Side-chain variation in a minibinder directed at a DUF1659 domain-containing protein

The target was a DUF1659 domain-containing protein from Eubacteriales, represented by this sequence: MAVIALKEPSTLKVKFNHGADTNGKAIIKTKSFANVKPTTLNDDLYEVASAVASLQEHDLYEVSKVDNTTLAE

The starting design was a minibinder of 83 residues: MSESVRRLVSLQRRVANSAVRAAKKAKSLTEISSLVSLFDLATNMFLSIMKSDRDKRDFSRAMRILRRRLSIRVNRIIRRKFQ

Predicted structure:
Amino acid sequence: MAVIALKEPSTLKVKFNHGADTNGKAIIKTKSFANVKPTTLNDDLYEVASAVASLQEHDLYEVSKVDNTTLAE
Amino acid sequence: MSESVRRLVSLQRRVANSAVRAAKKAKSLTEISSLVSLFDLATNMFLSIMKSDRDKRDFSRAMRILRRRLSIRVNRIIRRKFQ
Repeated sequence: MAVIALKEPSTLKVKFNHGADTNGKAIIKTKSFANVKPTTLNDDLYEVASAVASLQEHDLYEVSKVDNTTLAE
Repeated sequence: MSESVRRLVSLQRRVANSAVRAAKKAKSLTEISSLVSLFDLATNMFLSIMKSDRDKRDFSRAMRILRRRLSIRVNRIIRRKFQ
């Protein structure tokens, strides 16, 4: 019996650098966006995240796409 | 409409035009759906960072117009390629 992989919607996480706290530790703020089609091009996701960063005037720290795959029989 | 909203509307218009160009080359309905979903994702992301209710209203109004036009253009492509 073969295992089937079901690709679920992805989550786009965009992290922004908000400077450092009083101890010198980086302050990183994350915005998460659900319901991203897993076939969306990574270049397009990065371009949108970069546009969002330019509006907040905080440096873009990281863009990540969290993919979810369900394995079933 | 503020300058920042104008810039975002221009960006989204370019995203819509790019989506239409890519849809003409698409080989499946799934591929076209992903291009349209990117427009909707970007709209939601931009709204999430706006601080002014007026900016949100102005941007939302512009996006409703652009989204309707995108749907019309994409549906025309779908009819040509898959019917």

Every verdict on binding came from assessing a predicted interface, so structures and outcomes alike were computed rather than measured.

The first trial made L38Q in helix 2 of the binder, where the leucine lay against target D44 and V48. The variant ranked worse, and the starting design remained the current lead. The variant could not be placed on the target with confidence, so its contacts were unknown. A polar amide was probably a poor substitute for leucine beside the hydrophobic target V48.

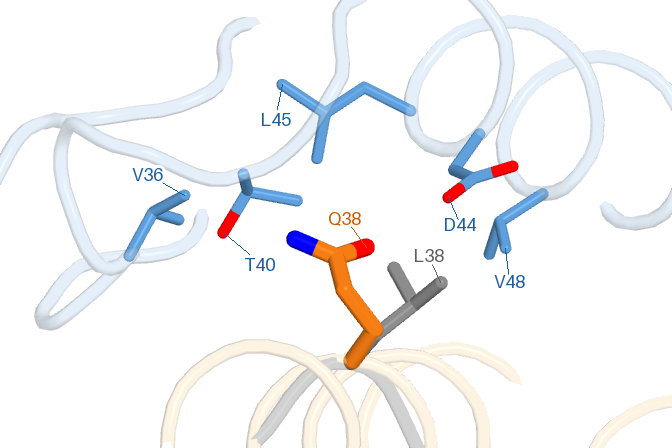
L38Q, laid onto the starting pose near target D44 and V48, with the old side chain gray, the new one orange and target residues blue. These views use one predicted model apiece and draw its polar contacts as dashes; a bond that most other predictions lack is treated as absent in the text.

The second trial introduced I49H farther along helix 2, replacing an isoleucine that touched target V52, L55 and Q56. Predicted binding was essentially unchanged, and the mutation was not kept. The histidine still met target V52 and L55 but exchanged Q56 for K31. Contacts also shifted elsewhere, including a new salt bridge from binder R14 to target E47, so gains and losses may have balanced.

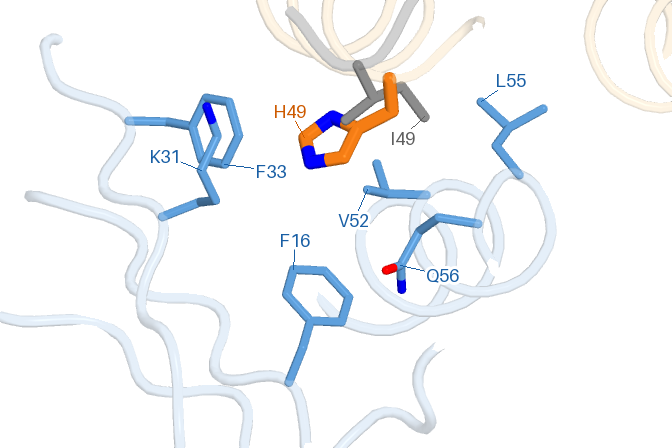
I49H among target K31, V52, L55 and Q56.

The third trial combined L11F in helix 1 with N44E in helix 2. The leucine had only grazed target A51, and the asparagine had no lasting contact. Predicted affinity was much higher, and the double mutant became the current lead. Binder F11 rested on E47, V48 and A51 of the target helix, while binder E44 met target F33. The larger ring plausibly covered surface that leucine could not reach, although neither mutation was tested alone.

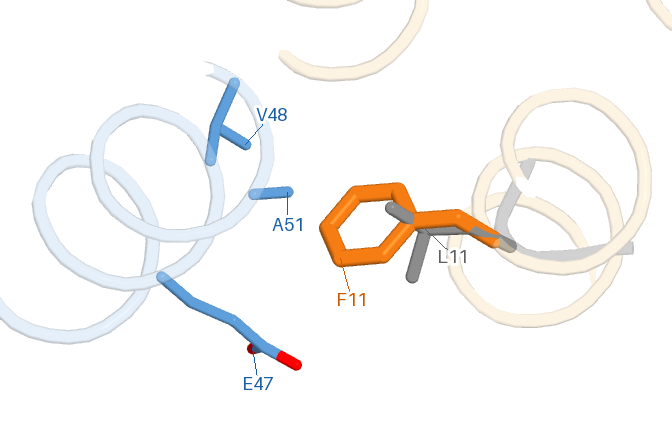
L11F beside target E47, V48 and A51.

In the fourth trial, M45L altered a helix 2 methionine that reached between L12 and F33 on the target's strands and V48, A49 and V52 on its helix. The modelled interaction became much weaker, and methionine was retained. Leucine lost target L12 and A49, although binder L41 picked up L12. Since both side chains are hydrophobic, the difference probably lay in shape, with the longer, unbranched methionine fitting this pocket more closely.

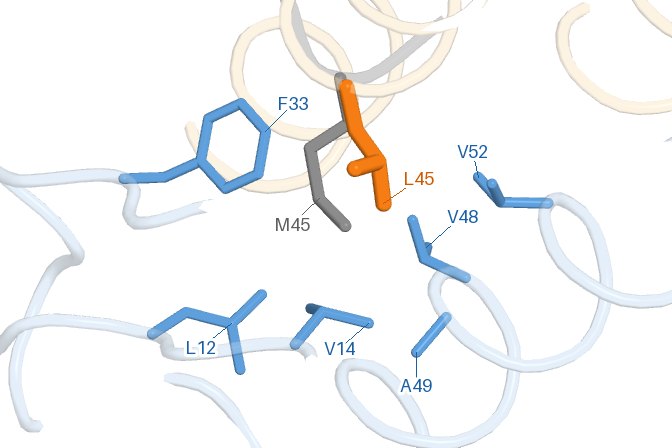
M45L among target L12, F33, V48, A49 and V52.

The fifth trial tested A42L, at a helix 2 alanine in contact with target V48. Predicted binding was reduced, so the current lead stood. Leucine found no partner beyond the same valine, and binder F46 lost its contact with target A51. The added bulk may have kept the two helices from settling closely together.

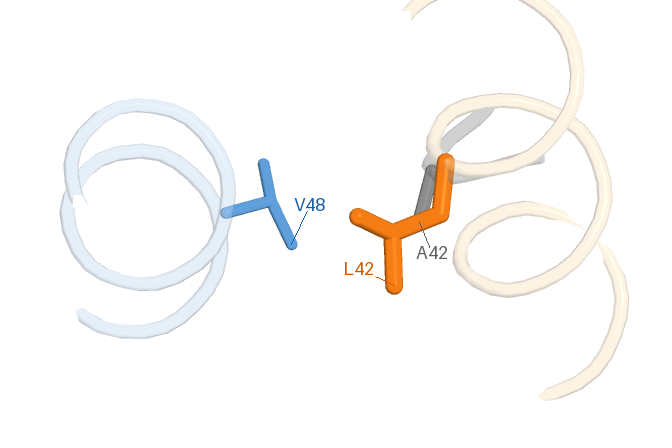
A42L next to target V48.

The sixth trial paired L38S with I49M. In the current lead, binder L38 touched target D44, and binder I49 touched target K31, V52 and Q56. The pair ranked far worse and was discarded. No reliable bound arrangement emerged from the prediction. Losing the leucine's hydrophobic surface was a plausible cause, in keeping with L38Q, but the effect of I49M could not be separated from it.

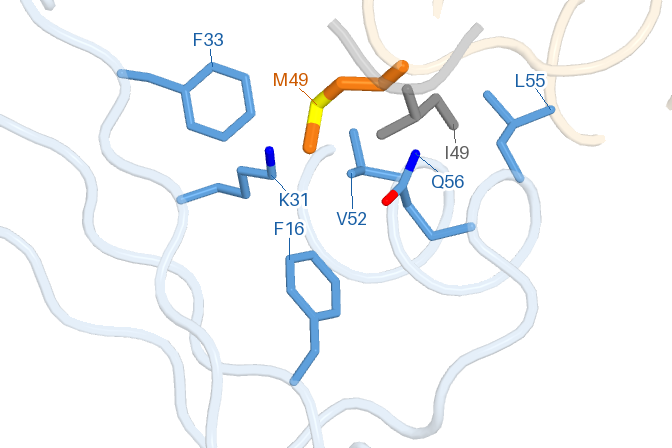
I49M with target K31, V52, L55 and Q56.

The seventh trial introduced two tryptophans, F11W and M45W. Binder F11 had covered target E47, V48 and A51, and binder M45 had occupied the pocket between the target's helix and strands. Predicted affinity was far lower, and neither mutation was carried forward. The binder's placement was again uncertain. One or both indole rings may have been too bulky for the existing fit, but there were no dependable contacts to show this.

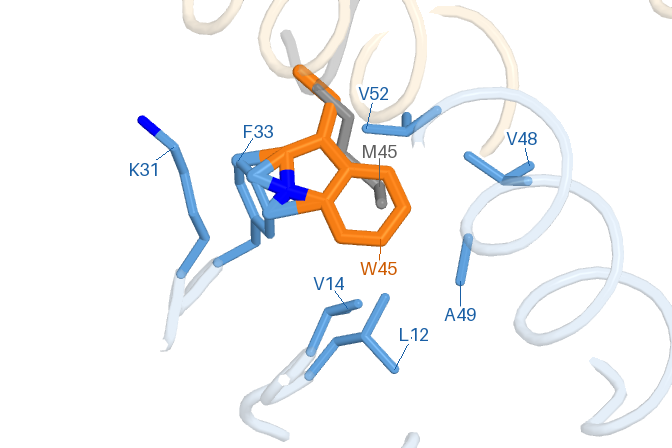
M45W surrounded by target L12, F33, V48 and V52.

The eighth trial made L38M alone, at the leucine lying against target D44. Predicted binding was greatly reduced, and leucine stayed. Methionine nevertheless touched target T40, L45 and V48 as well as D44, so the contacts did not explain the loss. Together with the earlier substitutions here, the result suggested a need for leucine's compact, branched shape as well as its hydrophobicity.

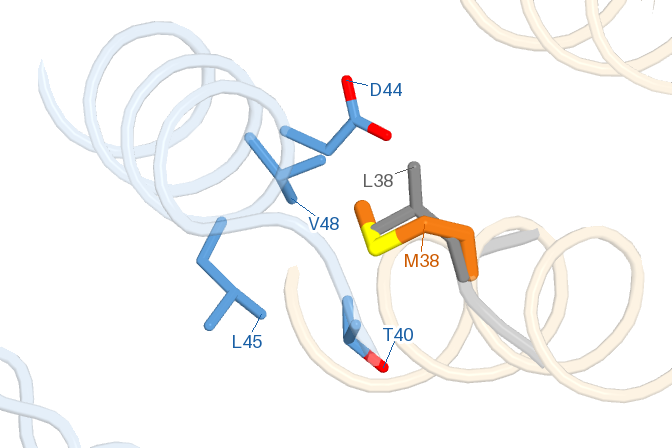
L38M near target T40, D44, L45 and V48.

The ninth trial placed A22R in helix 1, where the alanine had no consistent contact with the target. The modelled interaction became much stronger, and this variant took over as the current lead. The arginine formed a salt bridge with target D44, and binder T30 came into contact with target T39. A long, positively charged side chain apparently spanned a gap that alanine could not, pairing with an acidic residue beside the hydrophobic patch.

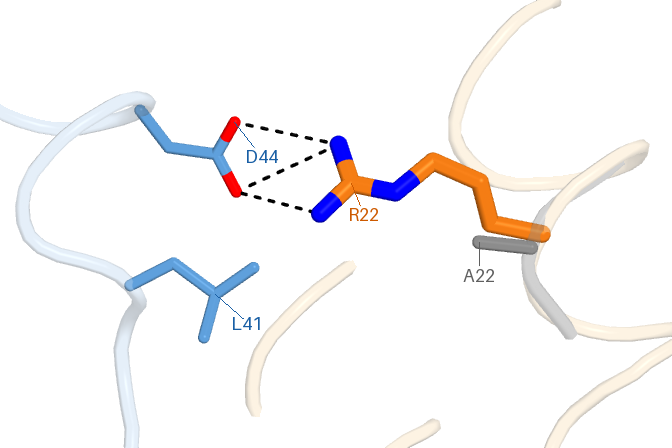
A22R with target L41 and D44.

The tenth trial changed two helix 2 residues through S37Q and L41M. The serine had touched target K37, and the leucine had rested against target F33 and V36. The variant ranked far worse and was dropped. Glutamine hydrogen-bonded to the backbone of target N35 and K37, while methionine moved to target L12 and L45. Meanwhile, binder M45, F46 and S48 lost target A49, L55 and F33, respectively. The new contacts seemed to come at the expense of neighbouring packing, though neither mutation could be singled out.

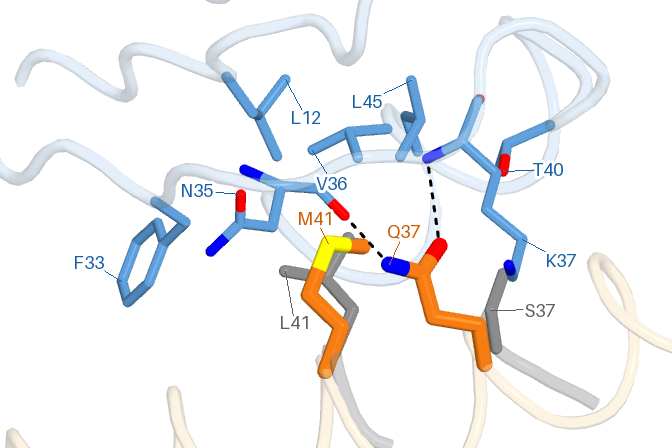
L41M and S37Q with target L12, F33, N35, V36, K37 and L45.

The eleventh trial combined M45L, at the methionine in the target's hydrophobic pocket, with I65R, at a helix 3 position lacking stable target contacts. Predicted affinity was lower, and the current lead was kept. Leucine touched only target F33 and V52, and the arginine found no regular partner. Poorer filling of the pocket was again the likely cause. The milder loss than in the fourth trial could not be credited to I65R, because the current lead had changed in between.

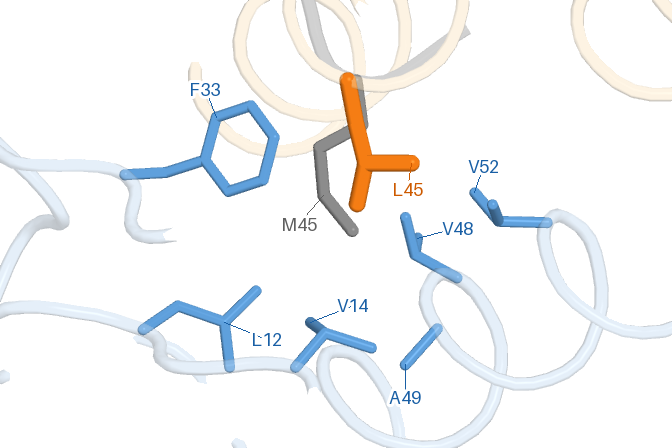
M45L with target L12, V14, F33, V48, A49 and V52.

In the twelfth trial, T30Q and S37E replaced helix 2 residues that touched T39 and K37, respectively, in a target loop. Predicted binding was sharply reduced, and both mutations were set aside. Glutamate formed a salt bridge with target K37, but binder S33 lost its hydrogen bond to that lysine, and the glutamine only brushed target T39. The small original residues may have fitted the loop more closely, an advantage that a new charge pair did not replace.

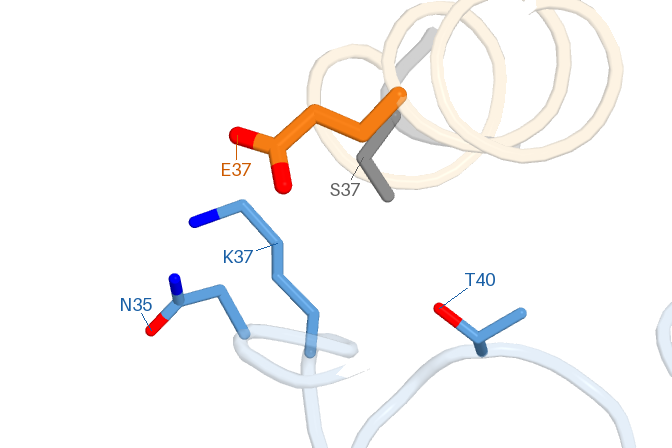
S37E near target N35, K37 and T40.

The thirteenth trial made L8A in helix 1, shortening a leucine that lay against target L55. The variant ranked better and became the current lead. Alanine scarcely reached target L55, but binder R7 now leaned on it. Binder S48 also gained a backbone hydrogen bond with target K31, and binder I49 gained contact with target Q56. Removing bulk may have let this end of the interface settle more favourably.

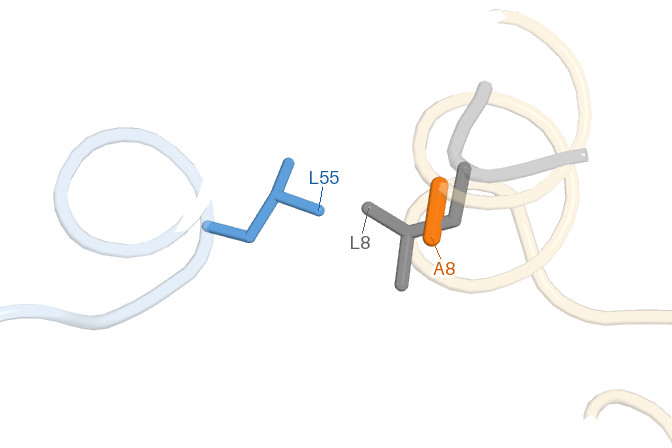
L8A beside target L55.

The fourteenth trial tested S34K, at a helix 2 serine that hydrogen-bonded to target T39. Predicted affinity stayed about the same, and serine was kept. Lysine bonded to the backbone of target T39 and lay along T39 and T40. However, binder T30 lost contact with target T39, and binder S33 lost its bond to target K37. One set of loop contacts seemed to have replaced another of similar value.

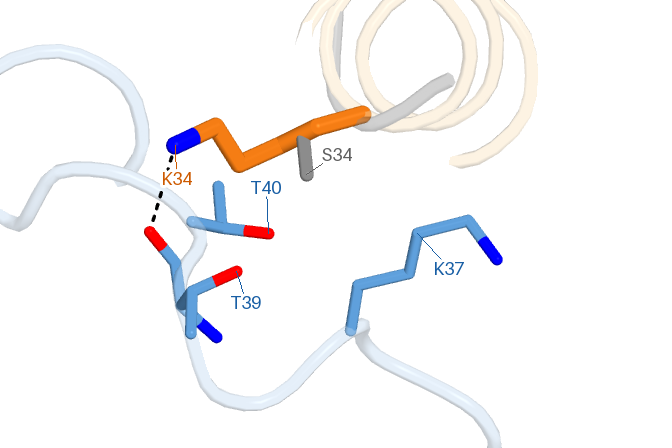
S34K with target K37, T39 and T40.

The fifteenth trial introduced S4V near the start of helix 1, where serine made only glancing contact with target L55. The modelled interaction was about as strong as before, leaving the current lead in place. Valine packed against target L55, while a salt bridge between binder K51 and target E57 disappeared. Any benefit from the hydrophobic contact was presumably small or offset by that loss.

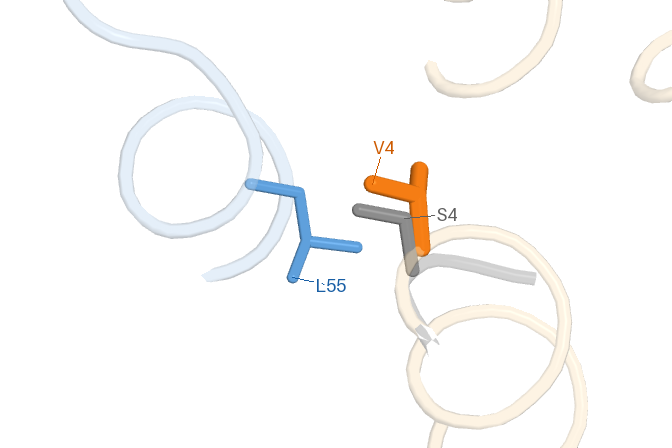
S4V next to target L55.

The sixteenth trial joined R22V with I49F. The arginine had paired with target D44, and the isoleucine had touched target K31, V52, L55 and Q56. Predicted binding was reduced, and neither mutation was adopted. Valine made no persistent contact, while phenylalanine reached target F16 but left L55 and Q56. Binder K51 also lost its pairing with target E57. The missing salt bridges offered a likely explanation, although the altered packing may have contributed.

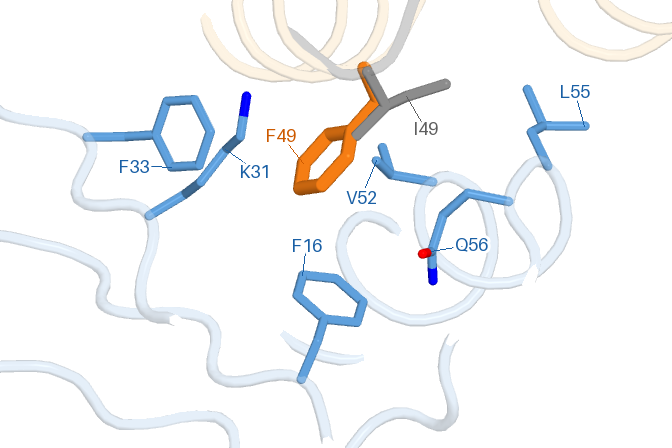
I49F among target F16, K31, V52, L55 and Q56.

In the seventeenth trial, R22F and M45W replaced the partner of target D44 and the methionine in the hydrophobic pocket. The modelled interaction became far weaker, and the current lead stood. Phenylalanine did not steadily engage the target. Tryptophan kept the methionine's partners and added target V14, but binder S48 lost target K31 and F33, and binder I49 lost target K31. The large ring may have pushed its neighbours away from the strand, compounding the loss of the salt bridge.

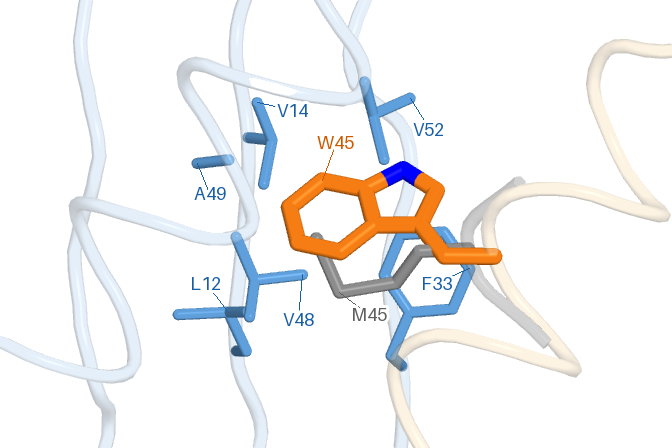
M45W with target L12, V14, F33, V48, A49 and V52.

The eighteenth trial combined F46N and I49M in helix 2. The phenylalanine had covered target A51, V52 and L55, and the isoleucine had met target K31, V52, L55 and Q56. Predicted affinity was lower, so both original residues stayed. Asparagine only skimmed target V52 and L55, and methionine left those residues to lie against target F16, K31 and Q56. Binder A42 also lost target V48, among other shifts. Thinner hydrophobic coverage of the target helix probably accounted for the joint effect.

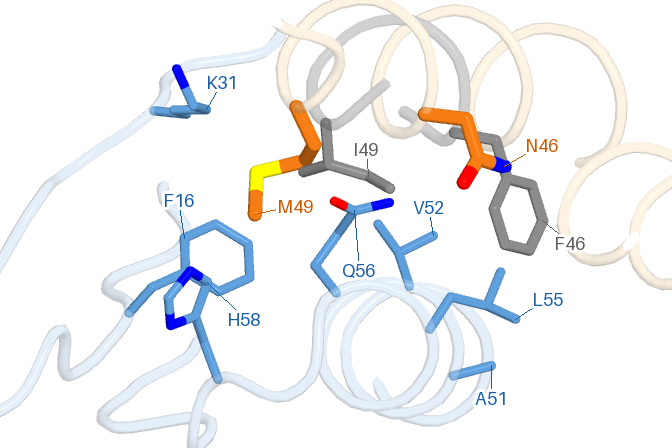
I49M and F46N with target F16, K31, A51, V52, L55 and Q56.

The nineteenth trial made E44Y, at the helix 2 glutamate that rested on target F33. Predicted binding was effectively unchanged, and glutamate was retained. Tyrosine hardly touched target F33, suggesting that this contact mattered little. That pointed to L11F as the more important mutation of the third trial, without proving it.

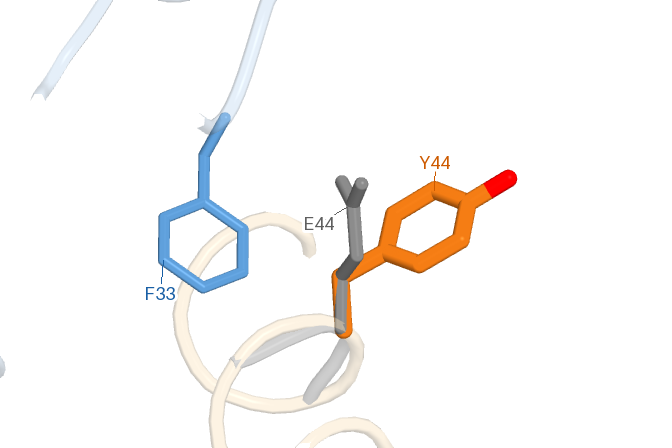
E44Y beside target F33.

The best design overall was the one from the thirteenth trial, carrying L8A, L11F, A22R and N44E. It ranked far better than the starting design, and its interface was predicted with confidence. Its sequence was: MSESVRRAVSFQRRVANSAVRRAKKAKSLTEISSLVSLFDLATEMFLSIMKSDRDKRDFSRAMRILRRRLSIRVNRIIRRKFQ

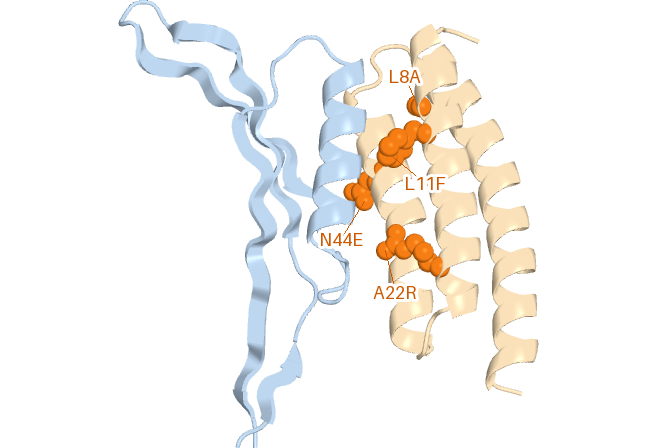
The whole final complex, with the target pale blue, the binder pale orange and the side chains that differ from the start as orange spheres.

Taken together, the predictions favoured a closely fitted hydrophobic face on binder helix 2. Methionine suited position 45, between the target's helix and strands, while leucine suited position 38 and the small alanine suited position 42. Binder L41, F46 and I49 completed this face, although positions 41 and 46 were changed only in double mutants and position 49 tolerated histidine. On helix 1, the favoured residues were phenylalanine at 11 against the target helix, arginine at 22 to pair with target D44, and alanine at 8 near target L55. Small polar residues at binder positions 30, 33, 34 and 37 met the target loop around K37 and T39, where the longer replacements tried brought no predicted gain.

The predictions argued against glutamine or methionine at binder position 38 and leucine at 42 or 45. Double mutants that put tryptophan at 45, removed the arginine at 22, lengthened residue 37 or made residue 46 polar also ranked worse. Additional contacts alone were a poor guide to predicted affinity, which tended to rise when helix 1 was adjusted around an intact hydrophobic face on helix 2.